# An antibody against L-rhamnose mutarotase

Let's begin with an arginine. It sits in a helix of our target, L-rhamnose mutarotase from Bacteroidota, and both chains of the starting antibody Fv converge on it, offering aromatic rings and hydrogen bonds.

The target: MKRFCLTLDLKNDPELIKTYEHYHSRQAIWPEVIEGIKACGIYSMDIYRADTRLAMILEAQDDFELDAGFAKMSELPRQKEWAALMNRFQQKPPFAKPGEHWVPMQQIFELYGE

The starting design: VH: QVQLQETGGGLVQPGGSMKISCVTSGFTFEDHFMSWVRQSPGKGLEWVAEIEDLSQGYTTYYAPSVKGRFTVSRDDSQNMVYLQMNNLRAEDTGIYYCAQIDYYSFTLEYWGQGTTVTVSS VL: DIVLTQTPLTLPVSPGQRATISCRASQSVSLFELSFLNWYQQKPGQPPKLLVHAASKLQSGVPARFSGSGSGTDFTLTIHPVEPEDFATYYCQQNLYIPYTFGGGTKLEIK

Co-folded model of the target and the binder:
Amino acid sequence: MKRFCLTLDLKNDPELIKTYEHYHSRQAIWPEVIEGIKACGIYSMDIYRADTRLAMILEAQDDFELDAGFAKMSELPRQKEWAALMNRFQQKPPFAKPGEHWVPMQQIFELYGE
Amino acid sequence: QVQLQETGGGLVQPGGSMKISCVTSGFTFEDHFMSWVRQSPGKGLEWVAEIEDLSQGYTTYYAPSVKGRFTVSRDDSQNMVYLQMNNLRAEDTGIYYCAQIDYYSFTLEYWGQGTTVTVSS
Amino acid sequence: DIVLTQTPLTLPVSPGQRATISCRASQSVSLFELSFLNWYQQKPGQPPKLLVHAASKLQSGVPARFSGSGSGTDFTLTIHPVEPEDFATYYCQQNLYIPYTFGGGTKLEIK
Repeated sequence: MKRFCLTLDLKNDPELIKTYEHYHSRQAIWPEVIEGIKACGIYSMDIYRADTRLAMILEAQDDFELDAGFAKMSELPRQKEWAALMNRFQQKPPFAKPGEHWVPMQQIFELYGE
Repeated sequence: QVQLQETGGGLVQPGGSMKISCVTSGFTFEDHFMSWVRQSPGKGLEWVAEIEDLSQGYTTYYAPSVKGRFTVSRDDSQNMVYLQMNNLRAEDTGIYYCAQIDYYSFTLEYWGQGTTVTVSS
Repeated sequence: DIVLTQTPLTLPVSPGQRATISCRASQSVSLFELSFLNWYQQKPGQPPKLLVHAASKLQSGVPARFSGSGSGTDFTLTIHPVEPEDFATYYCQQNLYIPYTFGGGTKLEIK
């Protein structure tokens, strides 16, 4: 099992932020989004927000790779439509490199690591 | 002074192919999504295609009427966006505009003057 | 696909009068307090020009005589008073769900 942490920002507008959170609620999330995540070997995905900063923690199968996995997901039903909708609310962090959107975060501490 | 200029339109036979281009200046092209919109007397304005920037992997979207036949692409080093149109039909006749998508509102803020594509025998 | 129906198709008015243009969407284009309904003006031989975004927010440089309102499925563009330069065709557009769609247009004509 692999664990990844990624970060992204939201546009700084209270109504956009509220709407983003609504679309991630149980009643508003598209079933195809859930199905796409599972089909790519992702076992869990949690998204947290502080102000305009998001943190995503995902756990996936041992052979999962970020770029290849998300590319595979993007070809599944309705994923492009979901991405287009999410673009209304999301923005890349100021430290994102060219071509980055969700930016992978470096793990700096692990309690039970060796 | 944002500028967009379409080129490459003309007359083409049904079933034929054509590639039109849009050169841009006056904004940071690589940070913007771009769109193609066409207009005809019979159908009015119709959104045709969209291409996102590099941060979104250059993802493309198409109207149902052109999906599978048209391909949008871009060259950030040349500030160019393209539309490859295959298997053209009479109903594809119209003026083709390229437009810059505003980052915040996703509206079509700046438009080119258009290039005319005529599909006729 | 979201169909936008504009009424009237042609609106004859005299300068100085009020013009009201309606756009009805086949399904809601609003999320909470946000509306994804925009208005464009087009004059002959020119590309469309954005006037209003988010139903009611005027673009920079657009005169205050233009106003947009509405939510959900029903939206209006109002011009009061109509000036000679306002005779043009007006289009609504939704940009919430792909495929994005335009209304059929309303031609504002001199009476």

All the structures and binding outcomes you will meet here are computed, and none has been measured.

Antibody residues carry H: for the heavy chain or L: for the light, numbered sequentially along each chain. Residues without a prefix belong to the target. Our arginine is R88, and its neighbor N87 faces the heavy chain. CDR-L1 lies along another helical stretch, from E15 to Y23. A script chooses the mutations, and each candidate is compared with its parent, the best design so far.

## CDR-H3 beside the arginine

We start with H:F106W, which is predicted to be tolerated, with no real gain. The phenylalanine rests against N87 and R88, and tryptophan does the same. Elsewhere, H:Y103 adds a hydrogen bond to the Q90 backbone and L:I98 reaches A84. There seems to be room for a larger ring but little reward, so the parent stays.

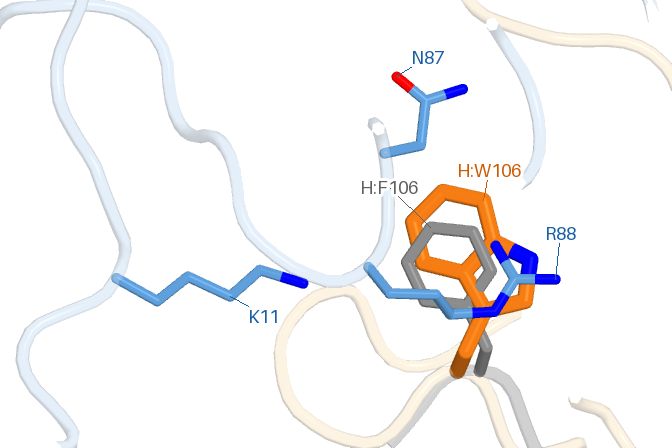
H:F106W beside K11, N87 and R88, with the old side chain gray, the new one orange and target residues blue. Here and below, any dashes link polar atoms that lie close in one sampled model; the text counts only contacts that most of the models share.

## The light chain along the helix

L:L34S is also expected to make little difference. In CDR-L1, leucine lies against E15, L16 and T19, whereas serine hydrogen-bonds to T19 and the E15 backbone. L:E33 gains a salt bridge to K18, but H:E52 loses its hydrogen bond to N87. Such gains and losses may roughly cancel, and we keep leucine.

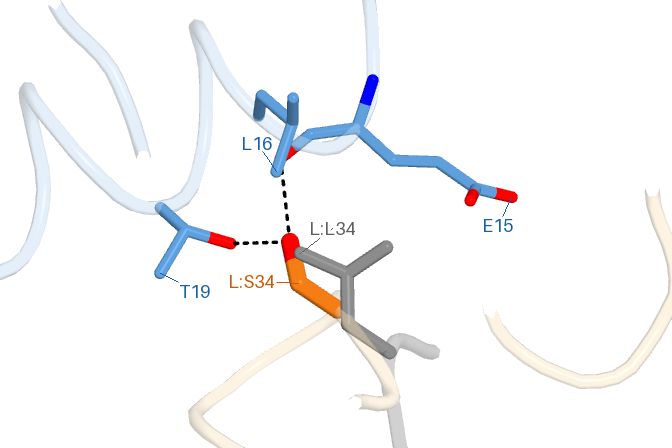
L:L34S with target residues E15, L16 and T19.

Now take L:E33H/L:L34Y/L:L96Y, predicted to be severely damaging. In the parent, L:E33 touches E15, L:L34 sits against the same helix, and L:L96 in CDR-L3 only grazes L85 and R88. The candidate cannot be placed reliably on the target, so we have no new contacts to read. Crowding by the added rings is one guess.

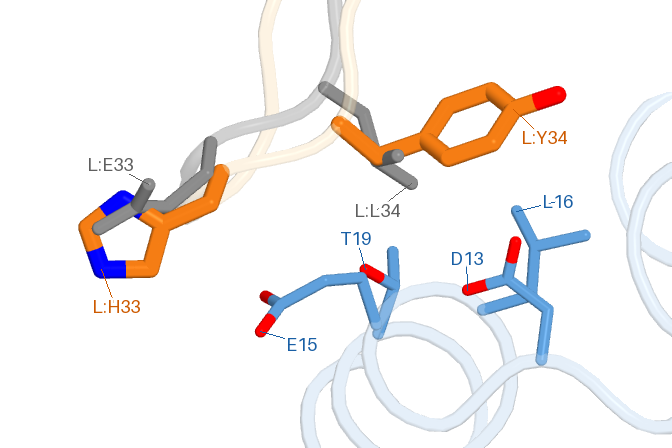
L:L34Y and L:E33H with target residues D13, E15, L16 and T19.

L:L34T/L:L96M/L:Y100R is expected to hurt badly too. Again the modelled arrangement is uncertain. L:Y100, in CDR-L3, hydrogen-bonds to R88 in the parent, and an arginine there could bring two positive charges together. That is plausible, but we cannot separate it from the other mutations.

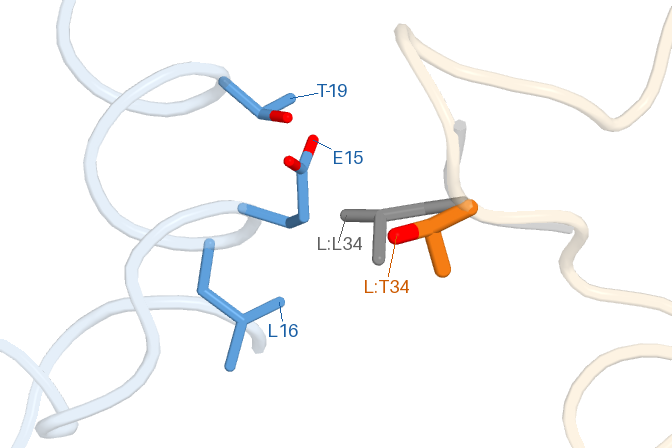
L:L34T, laid onto the parent's pose, with E15, L16 and T19.

For L:F32I/L:L34G/L:L96Y, the prediction is heavy damage, with no trustworthy complex to inspect. The parent's L:F32 covers K18, T19 and H22, so trimming it while removing the side chain at L:34 might leave the helix poorly supported. Notice that these three candidates all alter both L:34 and L:96. Serine alone at L:34 is tolerated, which casts some suspicion on L:96 without settling the matter. We keep none of them.

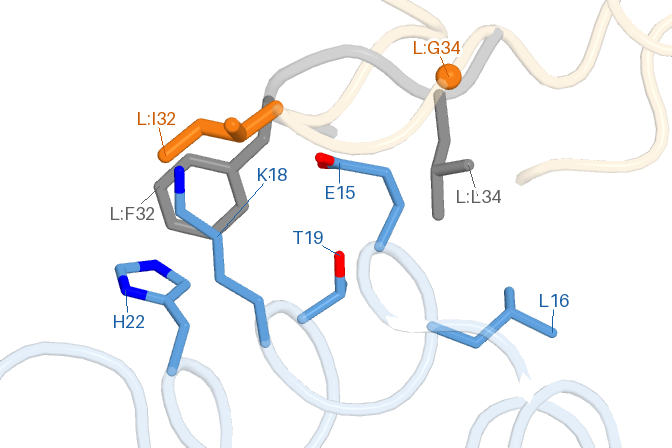
L:F32I and L:L34G, laid onto the parent's pose, with E15, L16, K18, T19 and H22.

## Across both helices

H:F106T/L:L31E/L:F32Y is expected to hurt. Threonine hydrogen-bonds to R88 but gives up the ring's contact with N87. Glutamate keeps the leucine's contact with Y23, reaches T19 and hydrogen-bonds to H22. Tyrosine holds K18 and H22 but loses T19. The new hydrogen bonds may not repay the cost of taking polar groups out of water, though no single mutation can be blamed. The parent stands.

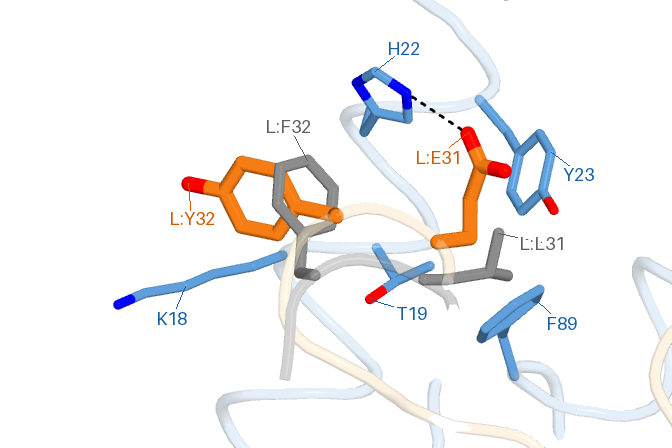
L:L31E and L:F32Y with K18, T19, H22, Y23 and F89.

## CDR-H2 and the target's H101

H:Q56S is predicted to be damaging. Glutamine hydrogen-bonds to both N87 and H101, a loop residue that it also leans against. Serine merely brushes N87. It is still polar, but apparently too short to span the gap, so glutamine stays.

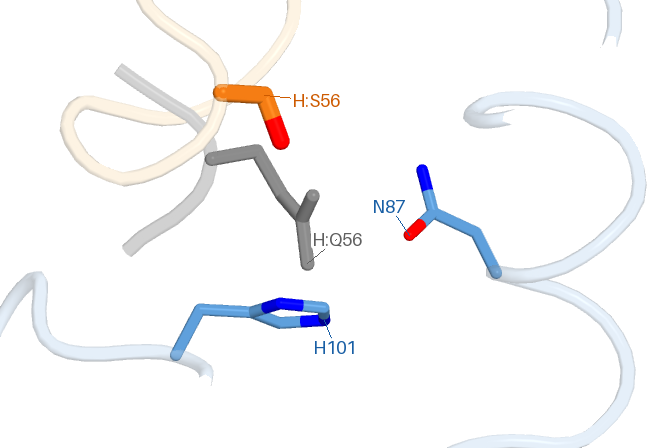
H:Q56S with target residues N87 and H101.

## The light chain around T19 and R88

Next comes L:F32L, and it is expected to help. Leucine meets K18, T19 and H22, just as phenylalanine does, while neighboring L:E33 loses contact with E15. The contacts don't explain the gain, though a smaller hydrophobic side chain may settle more easily against the helix. This candidate becomes the parent.

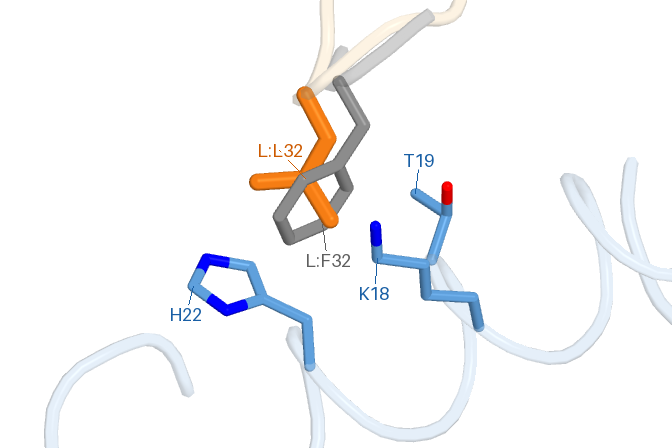
L:F32L with target residues K18, T19 and H22.

On that background, L:Y100W is predicted to be damaging. Tyrosine's hydroxyl hydrogen-bonds to R88, while tryptophan hardly reaches it. The heavy chain also loses H:Y61's contact with A84 and H:Y103's hydrogen bond to Q91. The bulkier ring may disturb the fit beyond its own position, and we retain tyrosine.

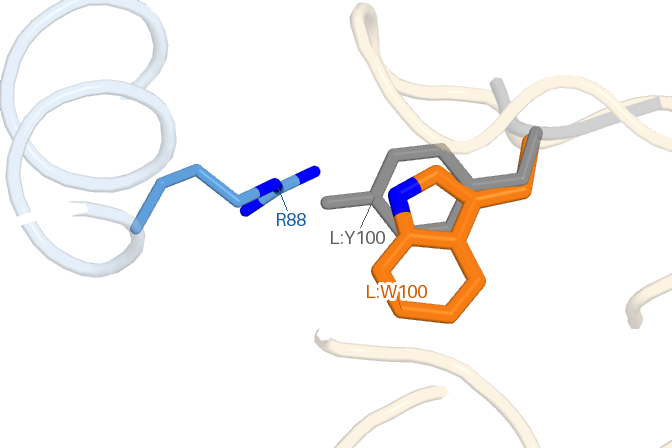
L:Y100W with the target's R88.

L:L31V is predicted to be advantageous. In this parent, leucine touches T19 and Y23; valine keeps both and adds H22. Nearby, L:F36 reaches F89, and L:Y97 hydrogen-bonds to Y23 and settles against L85. The shorter side chain perhaps lets the light chain sit closer. L:Y100 loses its hydrogen bond to R88 here, so that bond alone probably doesn't explain the tryptophan result. We carry valine forward.

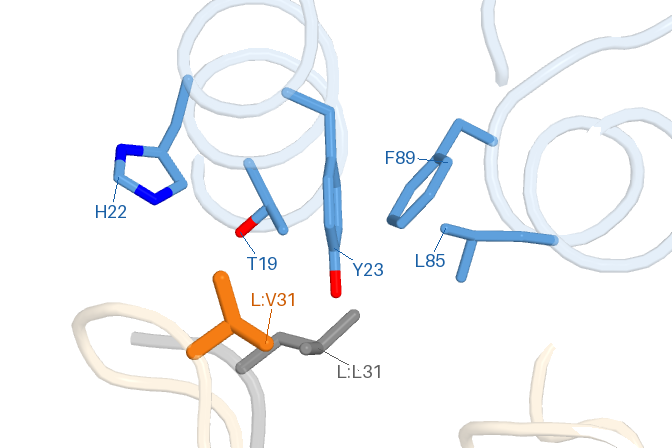
L:L31V with T19, H22, Y23, L85 and F89.

## The heavy chain near K80 and K11

With H:T59I, we expect essentially no change. By now this CDR-H2 threonine only skims K80, and isoleucine does no more. Trading a hydroxyl for hydrocarbon probably matters little at so loose a contact, and the parent is unchanged.

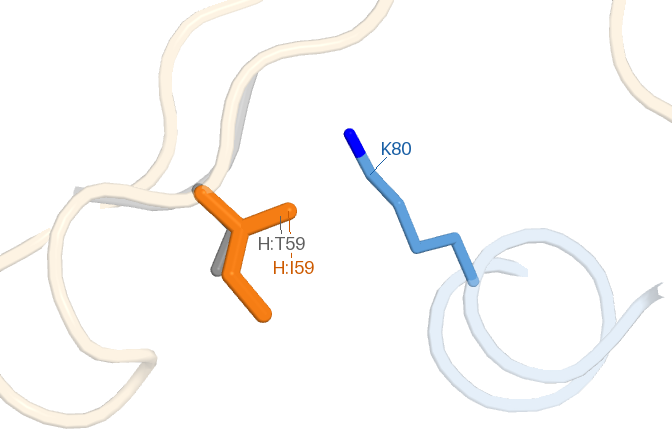
H:T59I with the target's K80.

The combination H:G57S/H:T59I/H:Y104Q is expected to help. Neither glycine nor serine at H:57 makes lasting contact with the target. Isoleucine now rests against K80, and glutamine in CDR-H3 preserves tyrosine's contact with K11. H:Y61 and H:Y103 gain hydrogen bonds to the backbones of A84 and Q90, respectively, which suggests a subtle reseating of the heavy chain. Isoleucine alone was neutral, so the gain seems to need at least one of its companions, though we can't say which. All three go into the new parent.

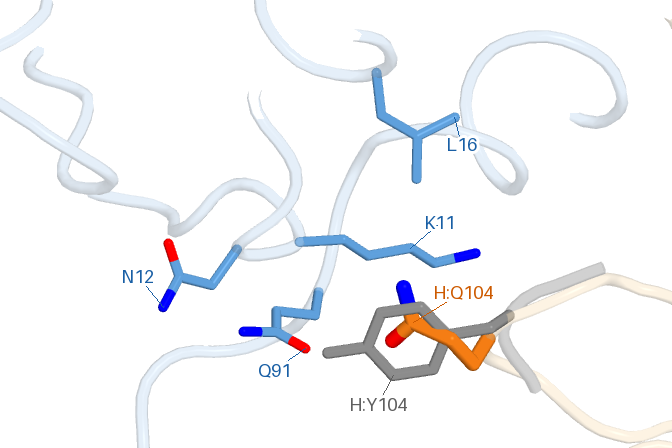
H:Y104Q with K11, N12, L16 and Q91.

## Around N87 and R88

H:S55Q/L:F36T/L:N95W is predicted to be very damaging. In CDR-H2, glutamine reaches K92, which serine only approached. But threonine abandons the phenylalanine's contacts with R88 and F89. Tryptophan lies against R88 and keeps the backbone hydrogen bond, while losing the one from asparagine's side chain. H:Q56 also loses its bond to N87, and L:E33 comes close to the like-charged E15. Weakened support around N87 and R88 is a likely cause, but the mutations aren't tested separately. We discard the candidate.

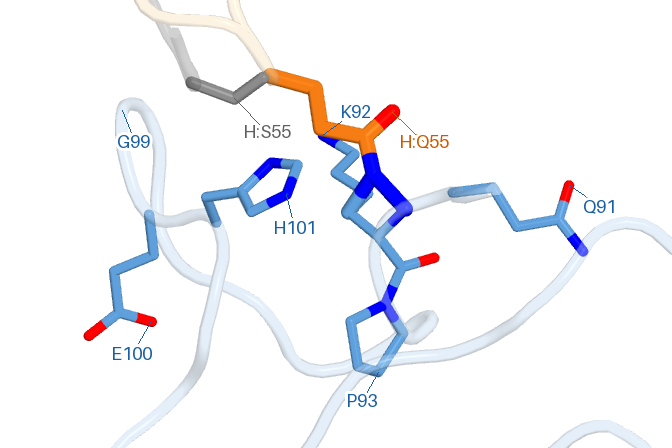
H:S55Q with Q91, K92, P93, G99, E100 and H101.

H:F106Y is predicted to be tolerated, without improving on the parent. The ring still meets N87 and R88, tyrosine adds a hydrogen bond to N87, and H:Y103 gains one to Q91. As with tryptophan, the shared aromatic surface seems to be what counts. Phenylalanine stays.

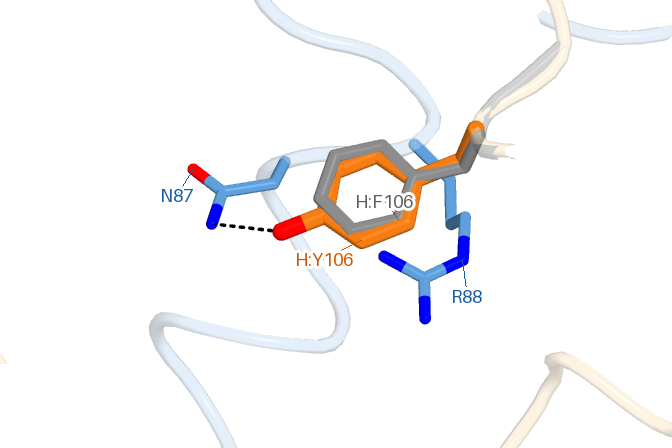
H:F106Y with target residues N87 and R88.

## What the target wants

The best design carries H:G57S/H:T59I/H:Y104Q and L:L31V/L:F32L. It is predicted to bind far better than the start, with a confidently modelled interface.

Its sequence: VH: QVQLQETGGGLVQPGGSMKISCVTSGFTFEDHFMSWVRQSPGKGLEWVAEIEDLSQSYITYYAPSVKGRFTVSRDDSQNMVYLQMNNLRAEDTGIYYCAQIDYQSFTLEYWGQGTTVTVSS VL: DIVLTQTPLTLPVSPGQRATISCRASQSVSVLELSFLNWYQQKPGQPPKLLVHAASKLQSGVPARFSGSGSGTDFTLTIHPVEPEDFATYYCQQNLYIPYTFGGGTKLEIK

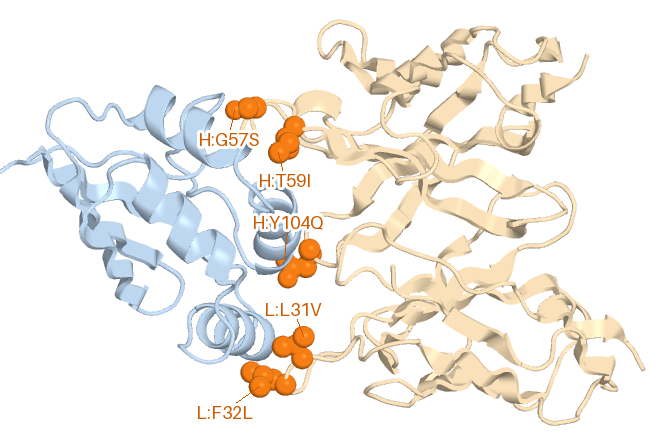
The whole final complex, with the target pale blue, the binder pale orange and side chains that differ from the start as orange spheres.

So we return to R88. The predictions favor surrounding it with rings at H:106 and L:36, and with hydrogen bonds from L:N95 and the H:S105 backbone. Phenylalanine, tyrosine and tryptophan all serve at H:106. Next door, N87 takes hydrogen bonds from H:E52 and H:Q56, where glutamine has the length to reach H101 as well.

Along the helix from K18 to Y23, the predictions favor modest hydrophobic side chains: valine at L:31 and leucine at L:32. L:34 accepts leucine or serine. H:Y61 and H:Y103 hold the target's backbone, while H:I59 and H:Q104, favored as a group with H:S57, meet K80 and K11.

The predictions argue against shortening H:Q56 or putting tryptophan at L:100. They also counsel caution with combinations that change L:34 and L:96 together, or that replace the rings beside R88. And an extra hydrogen bond, as we have seen, does not by itself promise better predicted binding.